# Substitutions in a minibinder against a DUF6838 family protein

The target was a DUF6838 family protein from Gammaproteobacteria.

Target sequence: MNHSQRVTADYPEQKIIQAIVDRLSATETNVLLGYSATGLADDLTLPAFLIQLESVQEQERQGHRVKALMSLNISAVTKTTKDTTFDLIMLVNSLRQQLDTGERLCTEARKMSFSETQFDIAPNHGHLSFADIQLTIDVIL

Starting binder sequence: SNADEVENSAAVVRLIMGLRKISRAGKKAGLTKDEIKELMEAQRPYLAQFVSEEQLDRILDEAKAILEAQ

Modelled complex:
Amino acid sequence: MNHSQRVTADYPEQKIIQAIVDRLSATETNVLLGYSATGLADDLTLPAFLIQLESVQEQERQGHRVKALMSLNISAVTKTTKDTTFDLIMLVNSLRQQLDTGERLCTEARKMSFSETQFDIAPNHGHLSFADIQLTIDVIL
Amino acid sequence: SNADEVENSAAVVRLIMGLRKISRAGKKAGLTKDEIKELMEAQRPYLAQFVSEEQLDRILDEAKAILEAQ
């Protein structure tokens, strides 16, 4: 019979992104997911984390299980002050602490790795400065 | 907000980030500051679709000023 027709399941990629948003939103820092066509005119309170899903790459198939690698870029964005280098380091480390808790993001999430963080520090007060954080997550799809 | 601290829209922040990434990529590729500024100006027709001409002038001028200070 058609009991299964009543279920809409969240996909692993969606669960992972939502878990990241939820954990980062527990901080005092704003969180914005991807690009929002309807939000182009929205004010963005800084500091903020801007999350972009870059890729999901299949690594291996074992029967019905698919092992994949999710790659994300998370940008920590702030206005430049004399303290910006320390502020960005604090934001990056706060992000790591919120995400790397020892508990999985969700059932399907496995190893999380922070590979590269690039800093882009503007020299003038009031300009924007960034830390671009590369994050990969092993996923069972 | 006052003239010294303008609140940025998500669109403006994303455009600023994009121009800074162009600057970083250009430096890595060995381009001169003038060549990078030309790449930034080449984006103007595309970017004009998302922000006002006044905002775009400000964004481009700031990106060029940051590049020049480096």

All structures and binding changes described here were computed predictions, not measurements.

Trial 1. I16L+R20Y altered helix 1 of the starting binder, the first baseline. Ile16 had rested on target Leu128, while Arg20 had formed a salt bridge with target Asp120, lain against Phe130 and hydrogen-bonded to the target backbone. The variant was predicted to bind less strongly. It could not be placed reliably on the target, so its contacts offered no explanation.

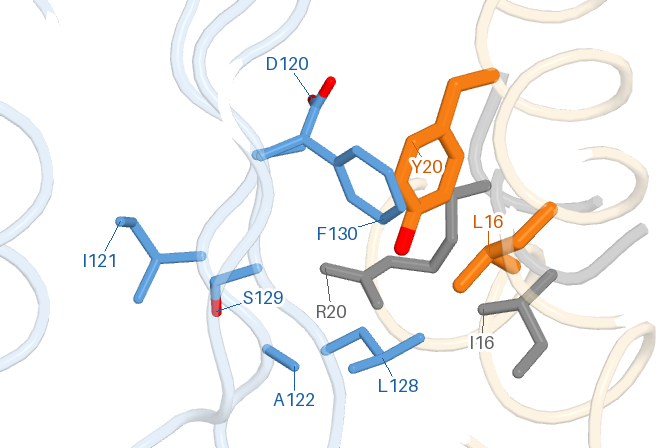
I16L and R20Y near target Asp120, Leu128 and Phe130, with old side chains gray, new ones orange and target residues blue. Dashes in these pictures mark polar contacts in a single prediction; a bond that most other predictions lack is treated as absent in the text.

Trial 2. A11F+R20Y paired the same arginine replacement with a change at binder Ala11, which had touched target Leu40 and shared a backbone hydrogen bond with it. The modelled interface was worse than the baseline's. Again no reliable placement emerged. R20Y, common to both trials, was the natural suspect, but it was never tested alone.

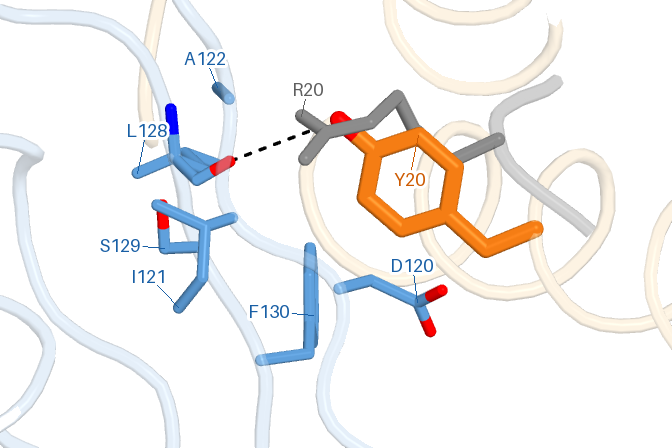
R20Y near target Asp120, Leu128 and Phe130.

Trial 3. S1H+M17N changed binder Ser1, which had no lasting contact, and Met17 in helix 1, which lay against target Leu50 and Phe130. Together they improved the predicted affinity, and the variant became the baseline. Asn17 kept both contacts, and binder Lys21 gained a hydrogen bond to target Ser75, although binder Arg24 lost one to Gln118. Since His1 did not engage the target, position 17 was the likelier contributor, but neither substitution was isolated.

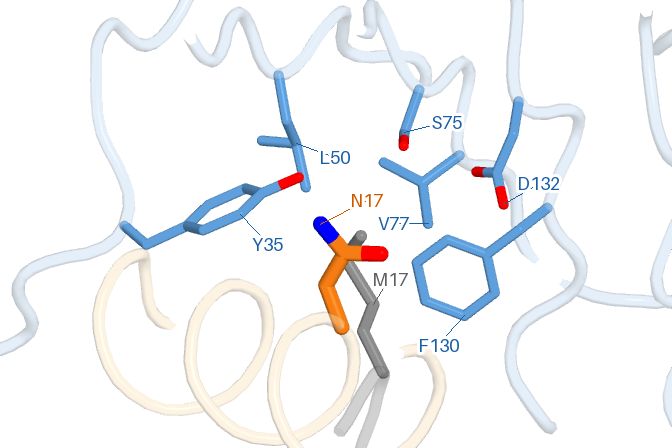
M17N near target Leu50, Ser75 and Phe130.

Trial 4. E7D+N17D+E62L+A69E changed four binder sites. Loop residue Glu7 had sat near the like-charged target Asp43, and Asn17 on Leu50 and Phe130. In helix 3, Glu62 had hydrogen-bonded to target His127 and the Leu128 backbone, and Ala69 had touched Pro123. The combination was computed to be strongly unfavorable. No dependable complex emerged to explain this, though a carboxylate pressed against Leu50 and Phe130 was one plausible cost.

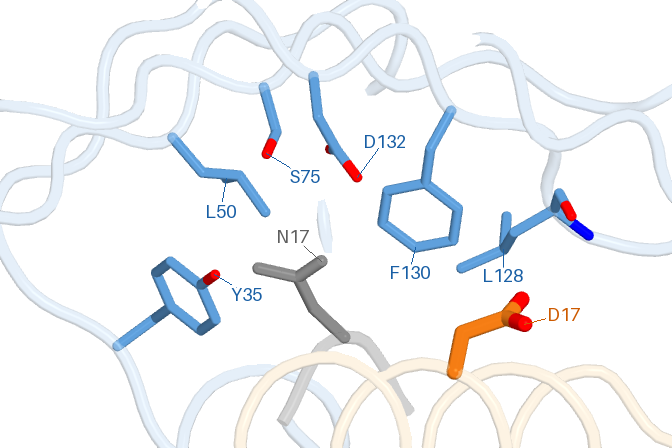
N17D near target Leu50, Phe130 and Asp132.

Trial 5. E62N alone replaced the binder glutamate beside target His127 and Leu128 with a shorter, neutral amide. The predicted hold on the target tightened greatly, and E62N was carried forward. Asn62 kept the Leu128 backbone bond and nestled against both residues. Elsewhere, binder Asp61 gained a hydrogen bond to His127, and binder Arg20 one to target Ser75. An amide, able to both donate and accept hydrogen bonds, probably suited this close approach better than a charge that must shed water.

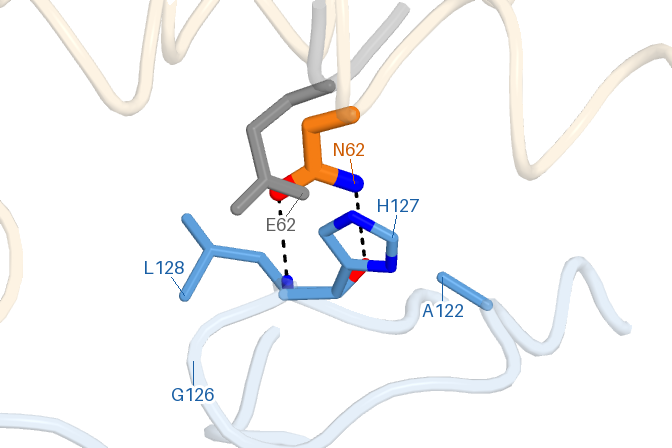
E62N near target Gly126, His127 and Leu128.

Trial 6. N8L+A10G+R14H+R24V ran along helix 1 and the loop before it. Binder Asn8 had shared a backbone bond with target Leu44, Ala10 had touched Leu40, Arg14 had bonded to the backbone of Leu33, Gly34 and Ser36, and Arg24 had engaged Gln118 and Asp120. The variant was expected to bind less strongly. Leu8 touched target Leu46 and Leu128 but lacked the backbone bond, Gly10 only grazed the surface, His14 made none of the arginine's hydrogen bonds, and Val24 disengaged. The loss of so much polar anchoring probably explained the decline.

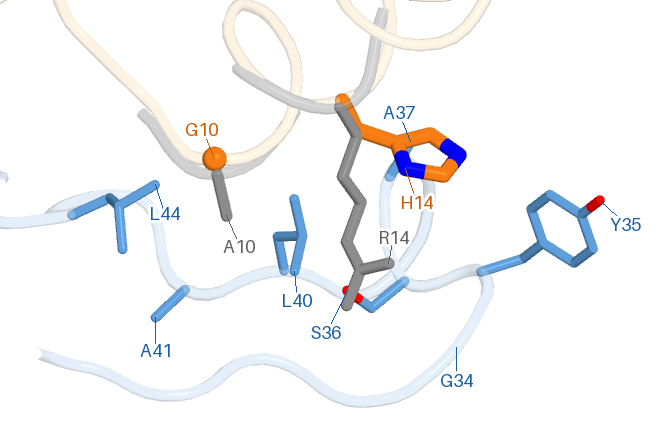
R14H and A10G near target Gly34, Tyr35, Ser36 and Leu40.

Trial 7. F50M replaced a phenylalanine in binder helix 2 that leaned on target Thr38. The predicted interface was about equal to that of the baseline, which was retained. Met50 made no lasting contact, suggesting that the Thr38 contact contributed little.

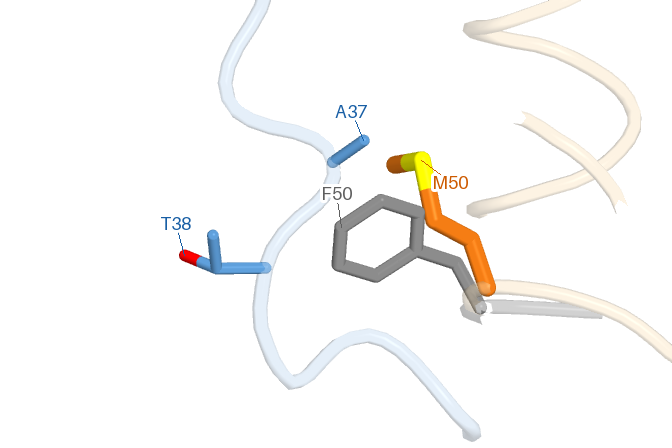
F50M near target Ala37 and Thr38.

Trial 8. R14M+N17R+R24K+R58N redistributed the binder's positive charges. Arg14 had gripped the target backbone around Gly34, Asn17 had touched Leu50 and Phe130, Arg24 had paired with Asp120, and Arg58 in helix 3 had no steady partner. The set compromised the predicted affinity. Met14 made only packing contacts, while Lys24 still formed salt bridges. Arg17 bonded to target Asn73 and Ser75 as binder Lys21 lost its bonds to both, so it may merely have displaced a neighbor, leaving the loss of Arg14's bonds uncompensated.

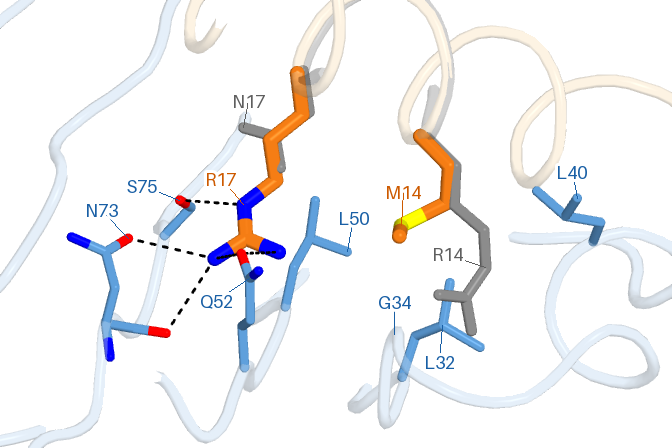
R14M and N17R near target Gly34, Leu50, Asn73 and Ser75.

Trial 9. N62D put a carboxylate in place of the binder amide that touched target His127 and Leu128 and bonded to the latter's backbone. The computed effect was strongly unfavorable. Asp62 retained only the His127 contact. Because aspartate and asparagine are nearly the same size, the advantage of Asn62 over Glu62 probably came from the neutral amide and not simply from shortening.

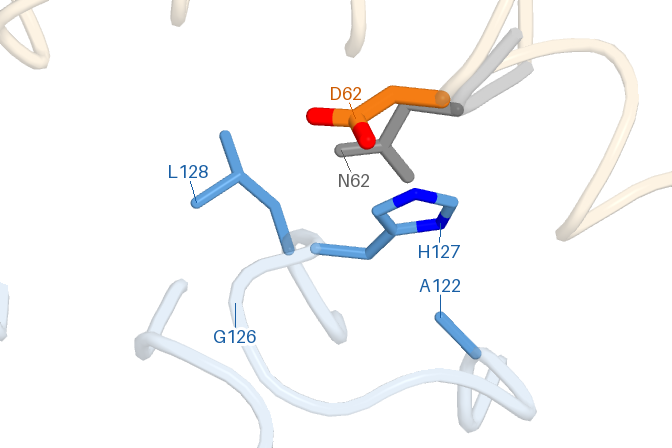
N62D near target Gly126, His127 and Leu128.

Trial 10. N8F enlarged the binder loop residue that touched target Leu46 and shared a backbone bond with Leu44. The predicted hold was essentially unchanged, and the baseline stood. Phe8 kept both interactions and also reached target Lys79 and Leu128, while binder Arg14 lost contact with Leu40. Extra contacts evidently need not add up to a better interface.

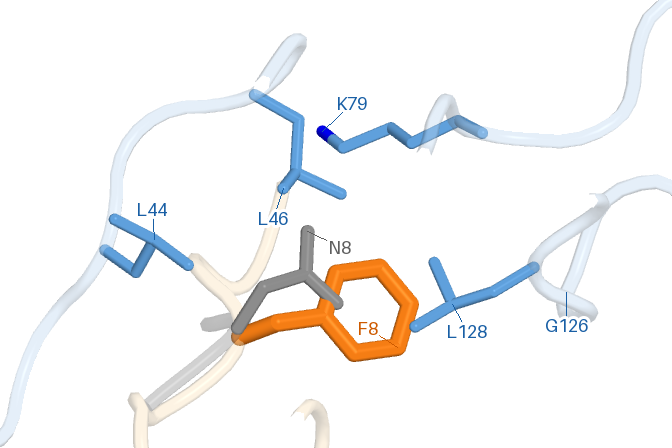
N8F near target Leu44, Leu46, Lys79 and Leu128.

Trial 11. I16Y+N17M changed neighbors in helix 1. Both had touched target Phe130, with Ile16 also on Leu128 and Asn17 on Leu50. The variant was predicted to bind far less strongly. Tyr16 lost Leu128, Met17 kept the asparagine's partners, and binder Arg20 and Lys21 lost hydrogen bonds to target Ser75. Tyrosine may have been too bulky here, though the trial could not separate its effect from methionine's.

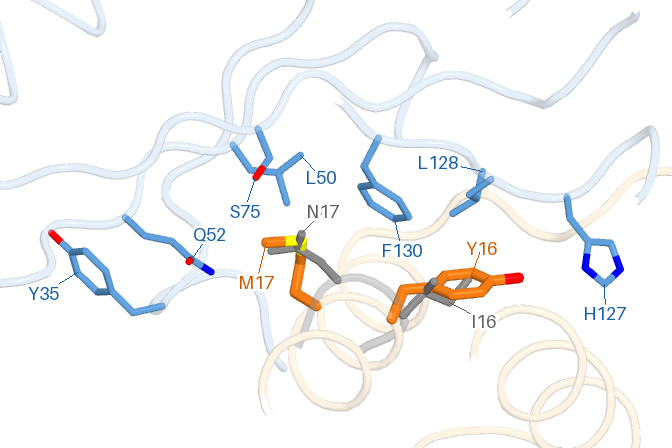
I16Y and N17M near target Leu50, Leu128 and Phe130.

Trial 12. F50L+I66S shrank binder Phe50, which touched target Thr38, and Ile66 in helix 3, which lay against Asp120, Ala122 and Phe130. The modelled interface was far worse than the baseline's. Both new side chains only skimmed the target. Since losing the Thr38 contact had been tolerated in trial 7, the missing hydrophobic bulk at position 66 was the likelier cause.

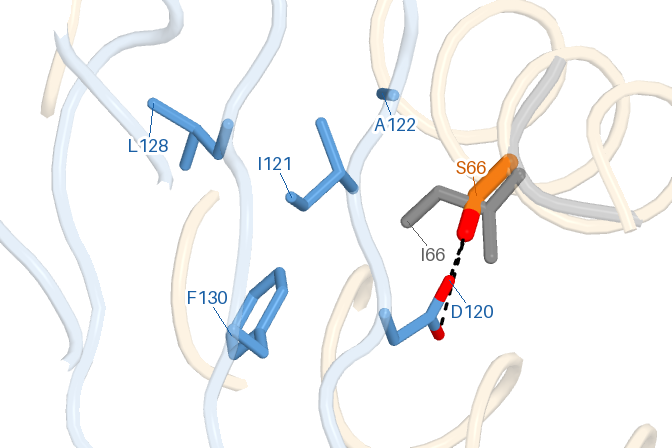
I66S near target Asp120, Ala122 and Phe130.

Trial 13. V13I added one carbon to a helix 1 side chain nestled among target Leu44, Leu50, Val77 and Leu128. It lowered the predicted affinity. Ile13 kept only Leu50 and Val77, and binder Asn17 left Phe130, although binder Glu5 and Val6 gained contacts. The hollow probably fitted valine closely, so that a larger residue shifted the helix.

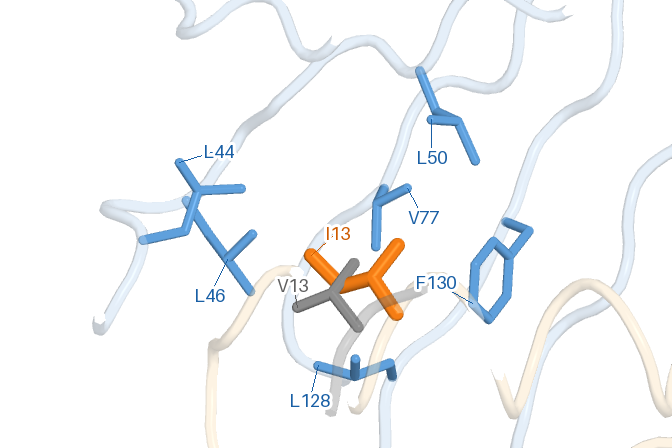
V13I near target Leu44, Leu50, Val77 and Leu128.

Trial 14. V12S+I16L+N17M+R58A changed two binder residues without steady contacts, Val12 and Arg58, along with Ile16 and Asn17, which together covered target Leu50, Leu128 and Phe130. The combination was computed to be favorable and became the baseline. Leu16 kept Leu128 and Phe130, Met17 added target Ser75, Ser12 stayed free and Ala58 brushed His127. The backbone of binder Val6 also bonded to target Lys79 and Gly126. No single substitution could be credited, but the tolerance of Leu16 and Met17 here pointed toward the tyrosines as the trouble in trials 1 and 11.

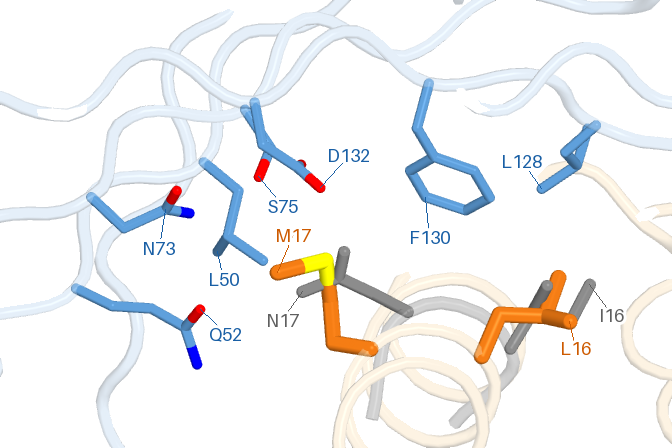
I16L and N17M near target Leu50, Ser75, Leu128 and Phe130.

Trial 15. M17L put a branched side chain where the binder's methionine touched target Leu50, Ser75 and Phe130. The predicted hold was about the same, and Met17 stayed. Leu17 kept Leu50 and traded the other two for Gln52, suggesting that this site accepted more than one arrangement of an uncharged side chain.

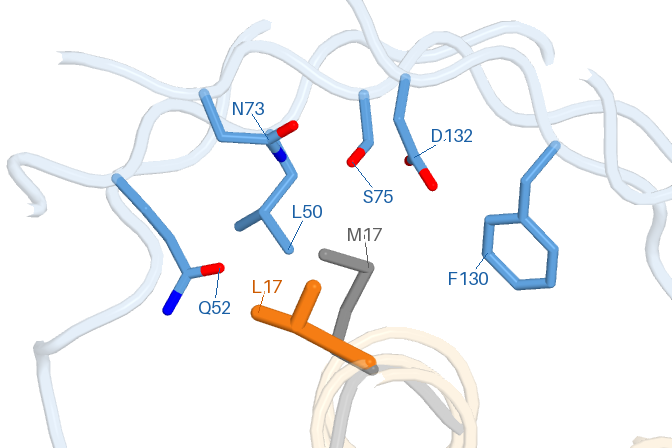
M17L near target Leu50, Gln52, Ser75 and Phe130.

Trial 16. R24L+I66S replaced binder Arg24, which bonded to target Gln118 and formed salt bridges with Asp120 and Asp132, and Ile66, which rested on Asp120, Ala122 and Phe130. The variant was predicted to bind less strongly. Leu24 made no lasting contact and Ser66 hardly reached the surface, so lost charge pairing and lost packing may both have contributed.

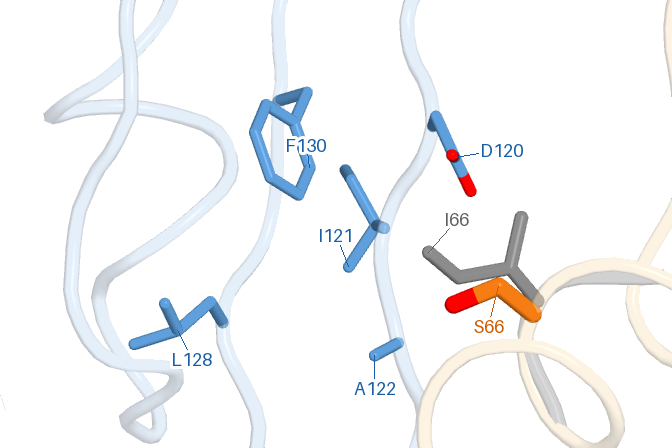
I66S near target Asp120, Ala122 and Phe130.

The best design overall came from trial 14. It carried S1H+V12S+I16L+R58A+E62N, with position 17 back at methionine, and its confidently modelled interface ranked far above that of the start.

Final binder sequence: HNADEVENSAASVRLLMGLRKISRAGKKAGLTKDEIKELMEAQRPYLAQFVSEEQLDAILDNAKAILEAQ

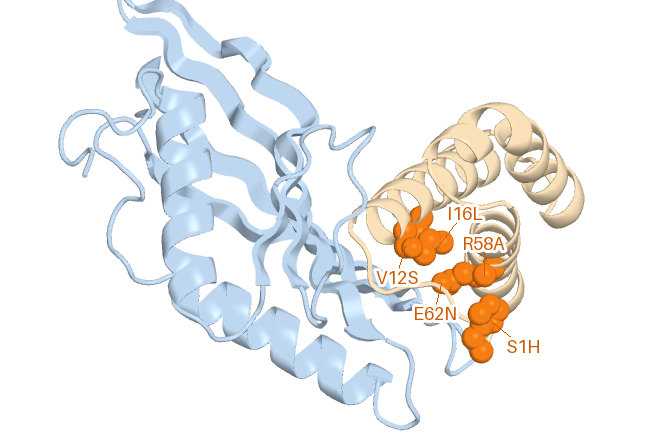
The final complex, with the target pale blue, the binder pale orange and side chains that differ from the start as orange spheres.

Against this target, the predictions most clearly favored a neutral amide at binder position 62, beside target His127 and the Leu128 backbone. On the target's hydrophobic strands, they favored a compact valine at binder position 13, leucine or isoleucine at 16, and an uncharged residue such as methionine, leucine or asparagine at 17. Combined substitutions also supported keeping hydrophobic Ile66 against target Ala122 and Phe130, Arg14 for hydrogen bonds to the target backbone, and Arg20 and Arg24 opposite target Asp120 and Asp132. Binder positions 8 and 50 were more forgiving. The predictions disfavored a carboxylate at 62 and extra bulk at 13 and, less certainly, tyrosine at 16 or 20, a charge at 17, a nonpolar residue at 24 and serine at 66.